# Side-chain swaps in a minibinder against a bacterial thiamine pyrophosphate-binding protein

Target, a bacterial thiamine pyrophosphate-binding protein: MTTTVGQYLLDRLKDYGVRHVFGVPGDYNLEFLDLIEDDPGLEWVGNCNELNGAYASDGYGRINSMAALVTTFGVGELSAINGVAGSYAESVPVVKIVGMPSRNASINRRYMHHTLGDGEFMKFYDMYRAITVARTVLNKQNAKSEIDRVLAECALHKKPVYIGIPADVAHLSIDVSTPMIYKPKSDKKS

Starting binder, 65 residues: GEKEEMLIQLYRLGHRVIALFEALYTLTVKGKISKEEDKALRELLAKAIPEFIAFAEEVRKEFGV

Modelled complex:
């Protein structure tokens, strides 16, 4: 079966019970947001800012098996960090999904959309190490295995995780017909 | 120490209240909230608000505010 990286992520989120996706649109997540808005099983619920989105996701994750928060690279990651840190401290399963610049844009350095400067886009990824139990940045080759792993870790530990999606990756086709078996250390289902 | 741990706990209780209010507000005003979601959020808020208020009074007395 063939799907896109973005749609595979959304389908796995729905498998974990996600029905609402919170966040703020930005330049690097617009194609991913189109997938959410086109998915009849999901509702995009836009927030006034990224911190509000992080809080809404936290609250949703307290009544649901998992929550999803979509932000964009840079300032949005800084704006959301206090909310995600609270979710980590309180053991709330929030999947933070970050639209990131394409590899070509990152290589060519684009200052118009970055307050911290180009070439160091991994700084935000590294900052989230302290407040997540799993992190990844997707590409075509790793998407299925990393999505399966990171979401399973989120569900097992009931703590935030981080998934970066470069803008040019969300619509790439992947083959998901070959089973990938990832089992967390315990299968906790409520 | 003890005072630092009290402040950390107050922060966590406050975060919980804010998160539940934000989820309820966002789903009600900007999205679609099911009866089950509404009930669950309201039940958690009904527990969280008194817990926050009670602990905030302990912190207030300890810090002299």
């Amino acid at each position: 079966m063939t799907t896109t990286v973005g749609q595979y992520l959304l389908d796995r989120l729905k498998d974990y019970g996600v029905r609402h996706v919170f966040g703020v649109p930005g330049d690097y997540n617009l194609e991913f947001l189109d997938l959410i808005e086109d998915d009849p099983g999901l509702e995009w619920v836009g927030n006034c800012n990224e911190l509000n989105g992080a809080y809404a996701s936290d609250g949703y994750g307290r009544i649901n098996s998992m929550a999803a928060l979509v932000t964009t690279f840079g300032v949005g990651e800084l704006s959301a960090i206090n909310g995600v840190a609270g979710s980590y401290a309180e053991s709330v399963p929030v999947v933070k999904i970050v639209g990131m610049p394409s590899r070509n844009a990152s290589i060519n350095r684009r200052y118009m959309h970055h307050t911290l400067g180009d070439g160091e886009f991994m700084k935000f990824y590294d900052m989230y190490r302290a407040i997540t139990v799993a992190r990844t940045v997707l590409n075509k080759q790793n998407a299925k295995s990393e999505i399966d792993r990171v979401l399973a870790e989120c569900a097992l530990h009931k703590k935030p995780v981080y998934i970066g999606i470069p803008a040019d990756v969300a619509h790439l086709s992947i083959d998901v017909s070959t089973p990938m078996i990832y089992k967390p250390k315990s299968d906790k289902k409520s | 120490g003890e005072k630092e741990e009290m402040l950390i706990q107050l922060y966590r209780l406050g975060h919980r209240v804010i998160a539940l209010f934000e989820a309820l507000y966002t789903l009600t005003v900007k999205g679609k909230i099911s009866k089950e979601e509404d009930k669950a959020l309201r039940e958690l808020l009904a527990k969280a608000i008194p817990e926050f208020i009670a602990f905030a009074e302990e912190v207030r007395k300890e810090f002299g505010v």

The site centered on a target helix carrying N52, Y55, A56, D58, G59, R62 and I63. Target G83, G86 and E90 lay to one side, and strands carrying H20, F22 and E43 to G46 lay to the other. Binder helix 1 and the loop after it spanned this surface, while helix 2 rested on target R62 and I63.

All structures and binding effects were computed, and none was tested experimentally. Each design was made from, and compared with, the best binder so far, called the template.

## 1. A19L and L41M

With the binder carrying A19L and L41M, its affinity was predicted to fall sharply. Binder A19 had rested against target Y55 and D58, and binder L41 against target I63. The variant could not be placed reliably, so its contacts were unknown. Leucine may have crowded the alanine's space, but the two swaps were not separated.

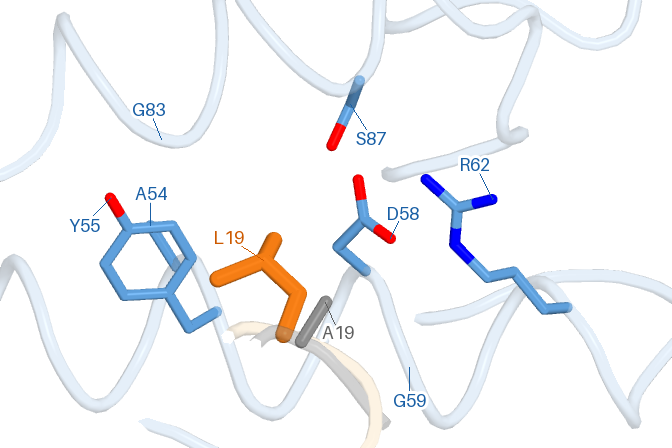
A19L laid onto the template's pose, with the old side chain gray, the new one orange, and target residues including Y55, D58 and R62 blue. These views use one predicted model apiece and draw its polar contacts as dashes; the description keeps to bonds found in a majority of the models.

## 2. R12E and A23M

Checked in silico, R12E with A23M looked like a major downgrade, and no dependable binding arrangement emerged. Binder A23 had sat against target A56 and G59, where small side chains let helices approach closely, and methionine may have been too bulky. Binder R12 had only grazed target A89 and E90, but a glutamate there could have repelled E90.

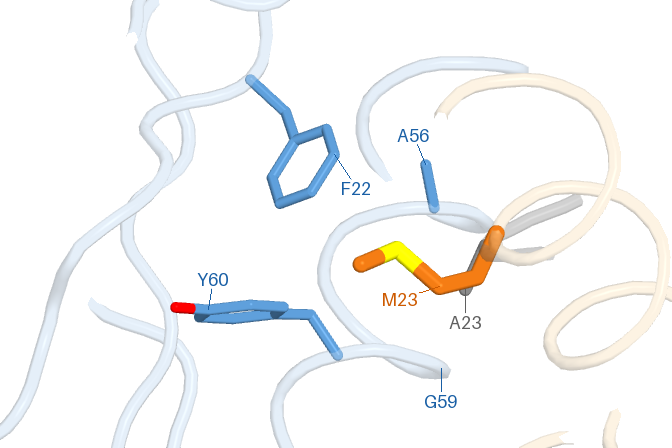
A23M with target F22, A56, G59 and Y60.

## 3. T26I and G31S

Once T26I and G31S were introduced, the modeled interaction weakened greatly and the binder's position became uncertain. Binder T26 had contacted target F22 and V45, while G31, in the loop, had brushed target E43 and V45. Isoleucine adds bulk and removes a hydroxyl, and serine restricts backbone angles that glycine allows. Either could have been responsible.

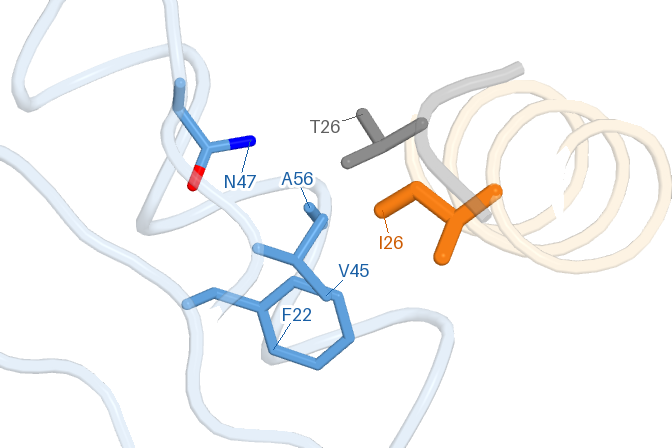
T26I with target F22, V45, N47 and A56.

## 4. A23Q and K32N

The complex bearing A23Q and K32N was predicted to be far looser than the template's, with no well-defined geometry. Binder K32 had lain against target E43 and used its backbone to hydrogen-bond to target H20 and E43. As in design 2, a long side chain replaced the alanine facing target A56 and G59. Crowding was again plausible, though the loop swap may also have mattered.

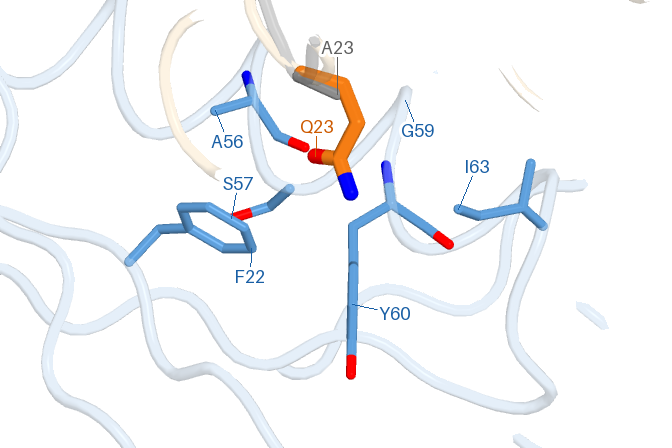
A23Q overlaid on the template's pose, near target A56, G59, Y60 and I63.

## 5. Y11F

Introducing Y11F greatly decreased the predicted affinity. Binder Y11, in helix 1, had made no consistent target contact, yet removing its hydroxyl left the binder without a reliable placement. The contacts did not explain this result.

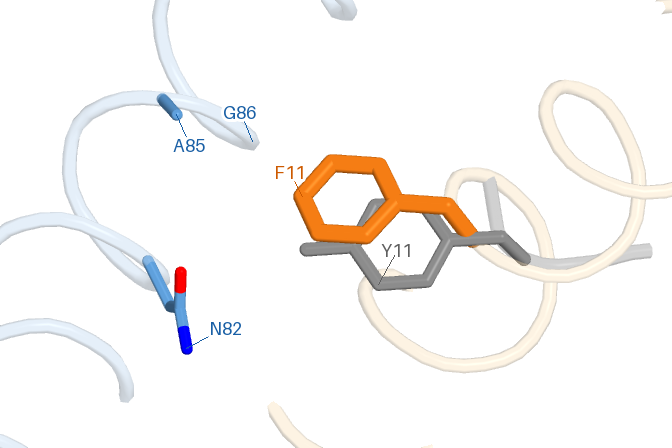
Y11F with target N82, A85 and G86.

## 6. L20M and L27H

The computed interface for L20M with L27H was much worse than the template's, and too uncertain for new contacts to be read. Binder L20 had leaned on target R62, and binder L27 on the rings of target H20 and F22. The more polar histidine may have covered those rings poorly, although its effect could not be told apart from that of L20M.

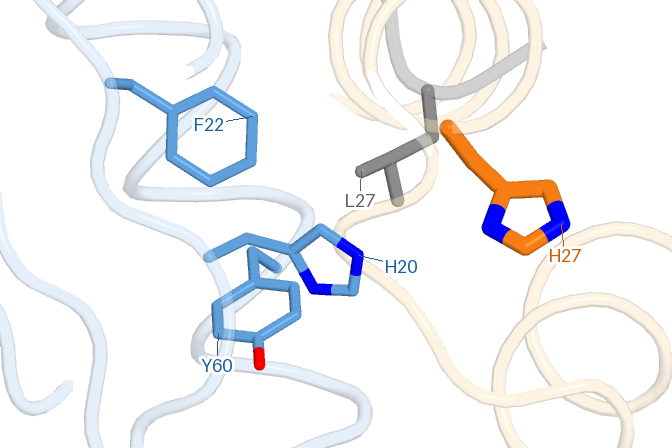
L27H superimposed on the template's pose, with target H20, F22 and Y60.

## 7. L27M

With L27M as the only swap, affinity was expected to fall. Methionine kept a nonpolar side chain at the position facing target H20 and F22, but the variant had no trustworthy placement. Its flexible, unbranched chain perhaps fitted the rings less snugly than leucine.

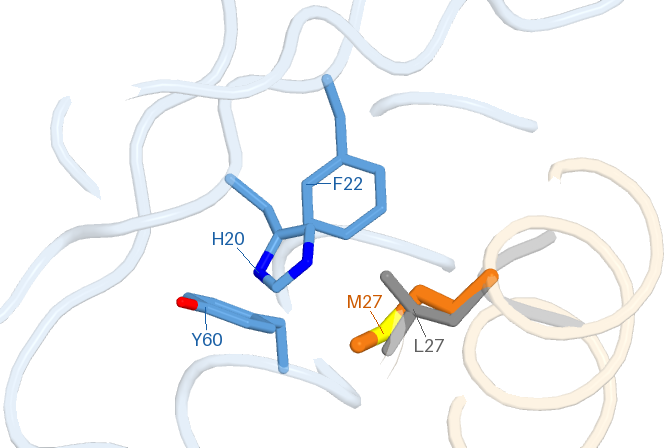
L27M with target H20, F22 and Y60.

## 8. L27E

In silico, L27E looked like a severe downgrade, with no clear binding mode. The swap put a carboxylate where leucine had covered target H20 and F22. Burying a charge against phenylalanine is costly, and the nearby histidine apparently did not compensate.

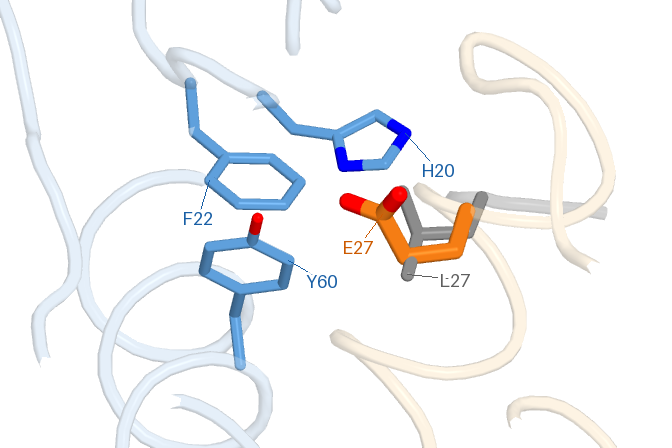
L27E laid onto the template's pose, beside target H20, F22 and Y60.

## 9. L27F

Once L27F was in place, the predicted interaction weakened. Phenylalanine could in principle have stacked with target H20 or F22, but no reliable complex supported that idea. The rigid ring may have been the wrong shape for the space leucine had filled.

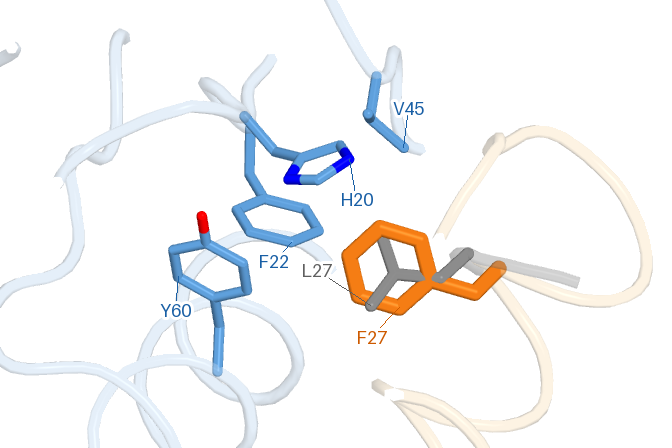
L27F with target H20, F22, V45 and Y60.

## 10. A19Q

The modeled complex bearing A19Q was far looser than the template's, and its arrangement was unresolved. Unlike design 1, this design isolated binder position 19. Both results suggested that the space against target Y55 and D58 suited a methyl group better than a longer side chain, polar or not.

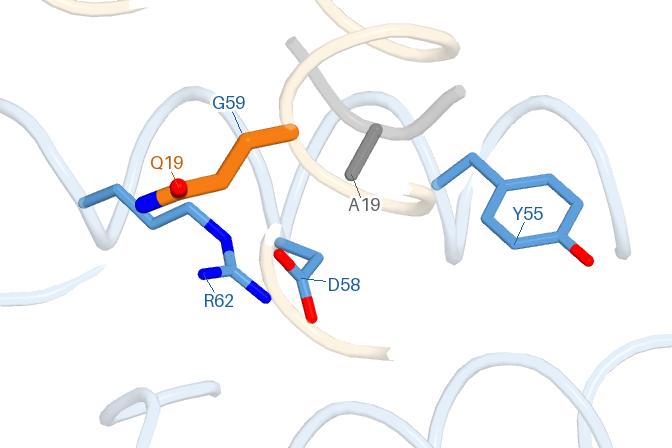
A19Q overlaid on the template's pose, with target Y55, D58, G59 and R62.

## 11. L27V

Introducing L27V sharply decreased the computed affinity and left the binder's placement in doubt. Valine is nonpolar, but may have been too short to reach target H20 and F22. Since methionine and phenylalanine had cost less than valine or glutamate, the position appeared to need both reach and hydrophobicity, with leucine fitting best.

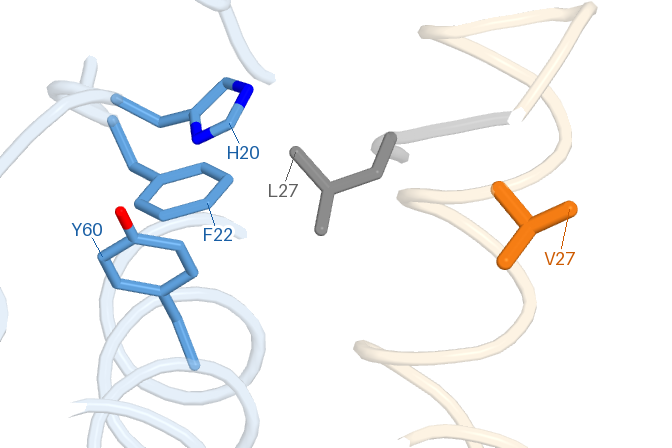
L27V superimposed on the template's pose, near target H20, F22 and Y60.

## 12. K3R and K30Q

The predicted interface for K3R with K30Q was better than the template's. Binder K30 had only skimmed target E43 and V45 to C48. Q30 settled against target V45 and hydrogen-bonded to the backbone of G46, while binder K32 gained a hydrogen bond to the backbone of target W44.

An amide can both donate and accept hydrogen bonds, which suits exposed strand backbone. Binder position 3 made no lasting contact before or after, so K30Q was the likelier cause, though it was not tested alone. Both swaps entered the template.

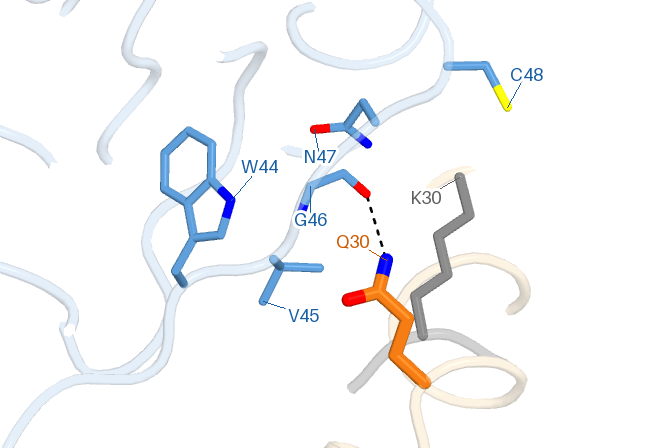
K30Q with target W44, V45, G46, N47 and C48.

## 13. L13A

With the binder also carrying L13A, its affinity was predicted to rise. Neither leucine nor alanine at this helix 1 position touched the target consistently, so the contacts offered no explanation. An indirect effect on the binder's helix packing was possible. The swap was carried forward.

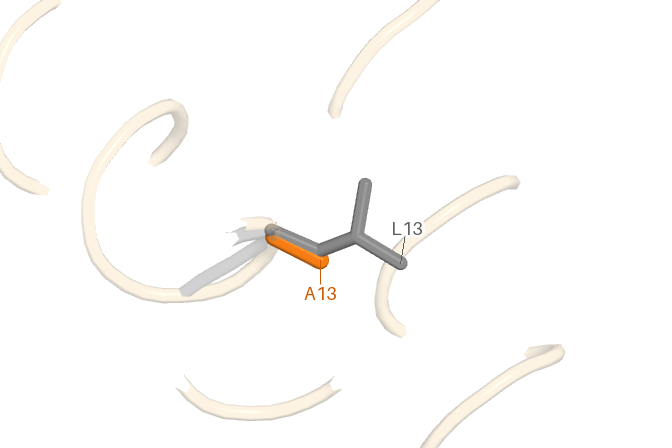
L13A, with no target residue close enough to be drawn.

## 14. F52Y

Checked computationally, F52Y looked like an upgrade. The swap added a hydroxyl to a ring in binder helix 2 that had no stable target contact in either form. Any benefit was presumably indirect. This design became the template.

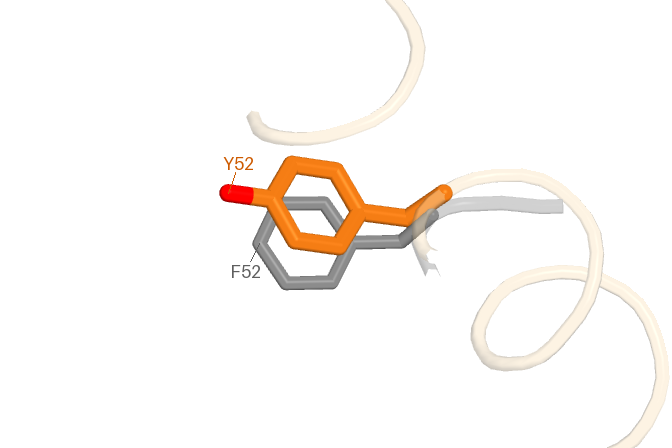
F52Y, with no target residue near enough to appear.

## 15. E22Y and L41W

Once E22Y and L41W were introduced, the modeled interaction weakened greatly. Binder Y22 retained the glutamate's contacts with target N52, Y55 and A56 and added a hydrogen bond to N52. Binder W41 reached beyond target I63 to G59 and Y60, hydrogen-bonding to the G59 backbone.

Elsewhere, binder Q30 regained a contact with target V45 that had lapsed in the template. However, binder E37 lost both its hydrogen bond to target H20 and its contact with I63, and binder L44 shifted from target R62 to I63. The larger rings may have made their own contacts at the expense of helix 2's seating, though neither swap could be blamed alone.

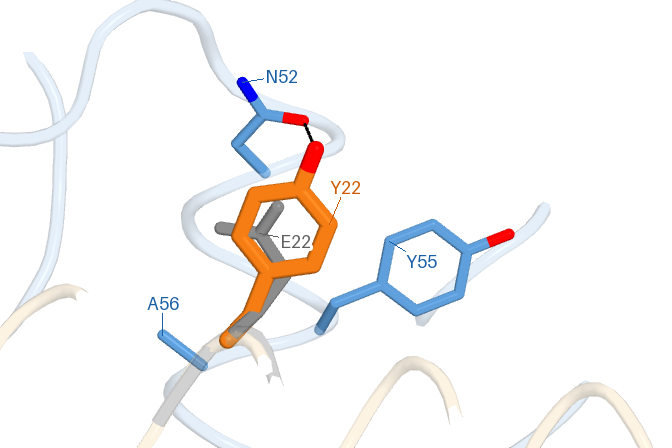
E22Y with target N52, Y55 and A56.

## 16. A19W

The complex bearing A19W was predicted to be much looser than the template's. Tryptophan kept the contacts with target Y55 and D58 and extended to R62, G86 and E90. Meanwhile, binder H15 lost its contact with target Y55 and its hydrogen bond to D58, and binder R12 no longer lay against target E90. The indole apparently displaced useful neighbors, consistent with the earlier signs that position 19 needed to stay small.

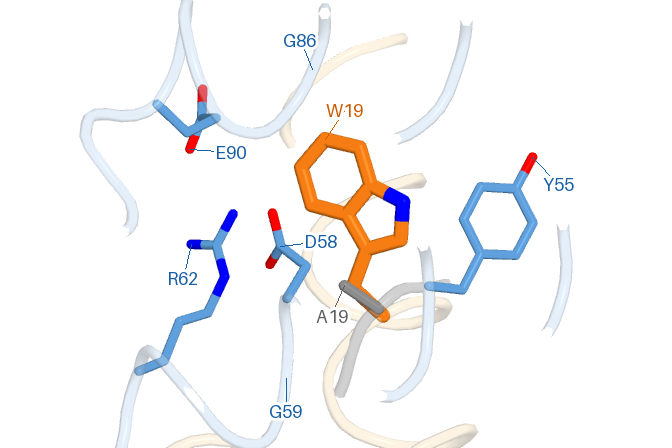
A19W with target Y55, D58, R62, G86 and E90.

## 17. Q30E

Introducing Q30E decreased the predicted affinity. Binder Q30 had hydrogen-bonded to the backbone of target G46, whereas E30 made only glancing contact with V45 and G46. Glutamate resembles glutamine in shape but lacks its hydrogen-bond donor, which probably explained the loss. A new hydrogen bond from binder Y11 to the backbone of target N82 did not make up for it.

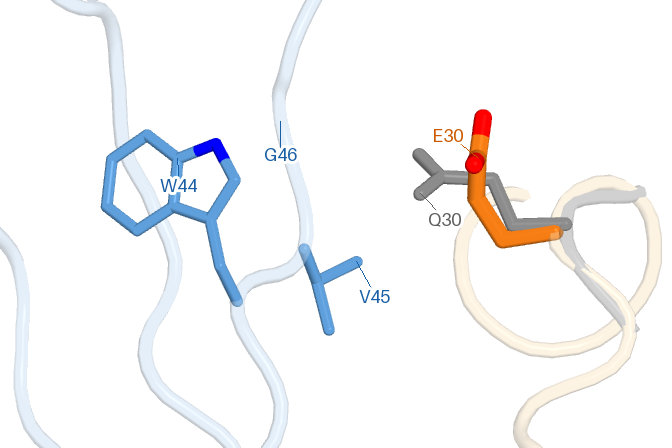
Q30E with target W44, V45 and G46.

## The best binder and what the target favored

Design 14, carrying K3R, L13A, K30Q and F52Y, was the best overall. It was predicted to bind far better than the starting binder, and its interface was modeled with confidence.

Final sequence: GEREEMLIQLYRAGHRVIALFEALYTLTVQGKISKEEDKALRELLAKAIPEYIAFAEEVRKEFGV

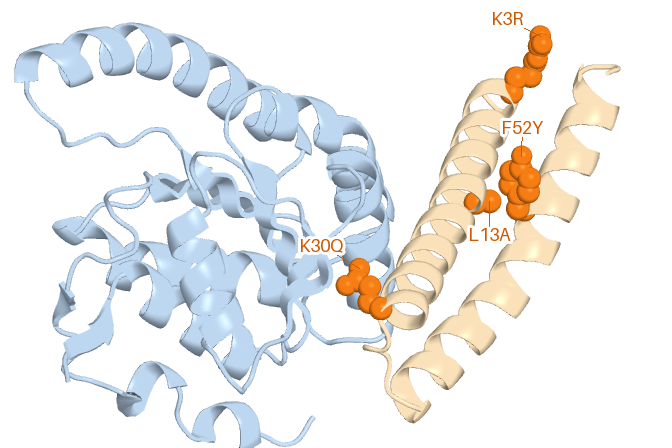
The final complex, with the target pale blue, the binder pale orange, and side chains that differ from the start as orange spheres.

The predictions favored a close fit against the central target helix. This meant alanine at binder position 19, against target Y55 and D58, and probably at 23, against target A56 and G59, although 23 was changed only in paired swaps. Around them, binder H15 hydrogen-bonded to target D58, binder I18 and E22 lay against target Y55, and binder R12 and R16 formed salt bridges with target E90. Binder L20 and L44 covered target R62, and binder E37, A40 and L41 covered target I63.

At the strands, the predictions favored leucine at binder position 27, over target H20, F22 and V45, and glutamine at 30, hydrogen-bonded to target backbone alongside binder K32. Away from steady contact, they preferred binder Y11, A13 and Y52, for unclear reasons. They disfavored bulk at 19, every tested replacement at 27, an acid at 30, and large rings at 22 and 41 together, where contacts were gained but established ones were lost.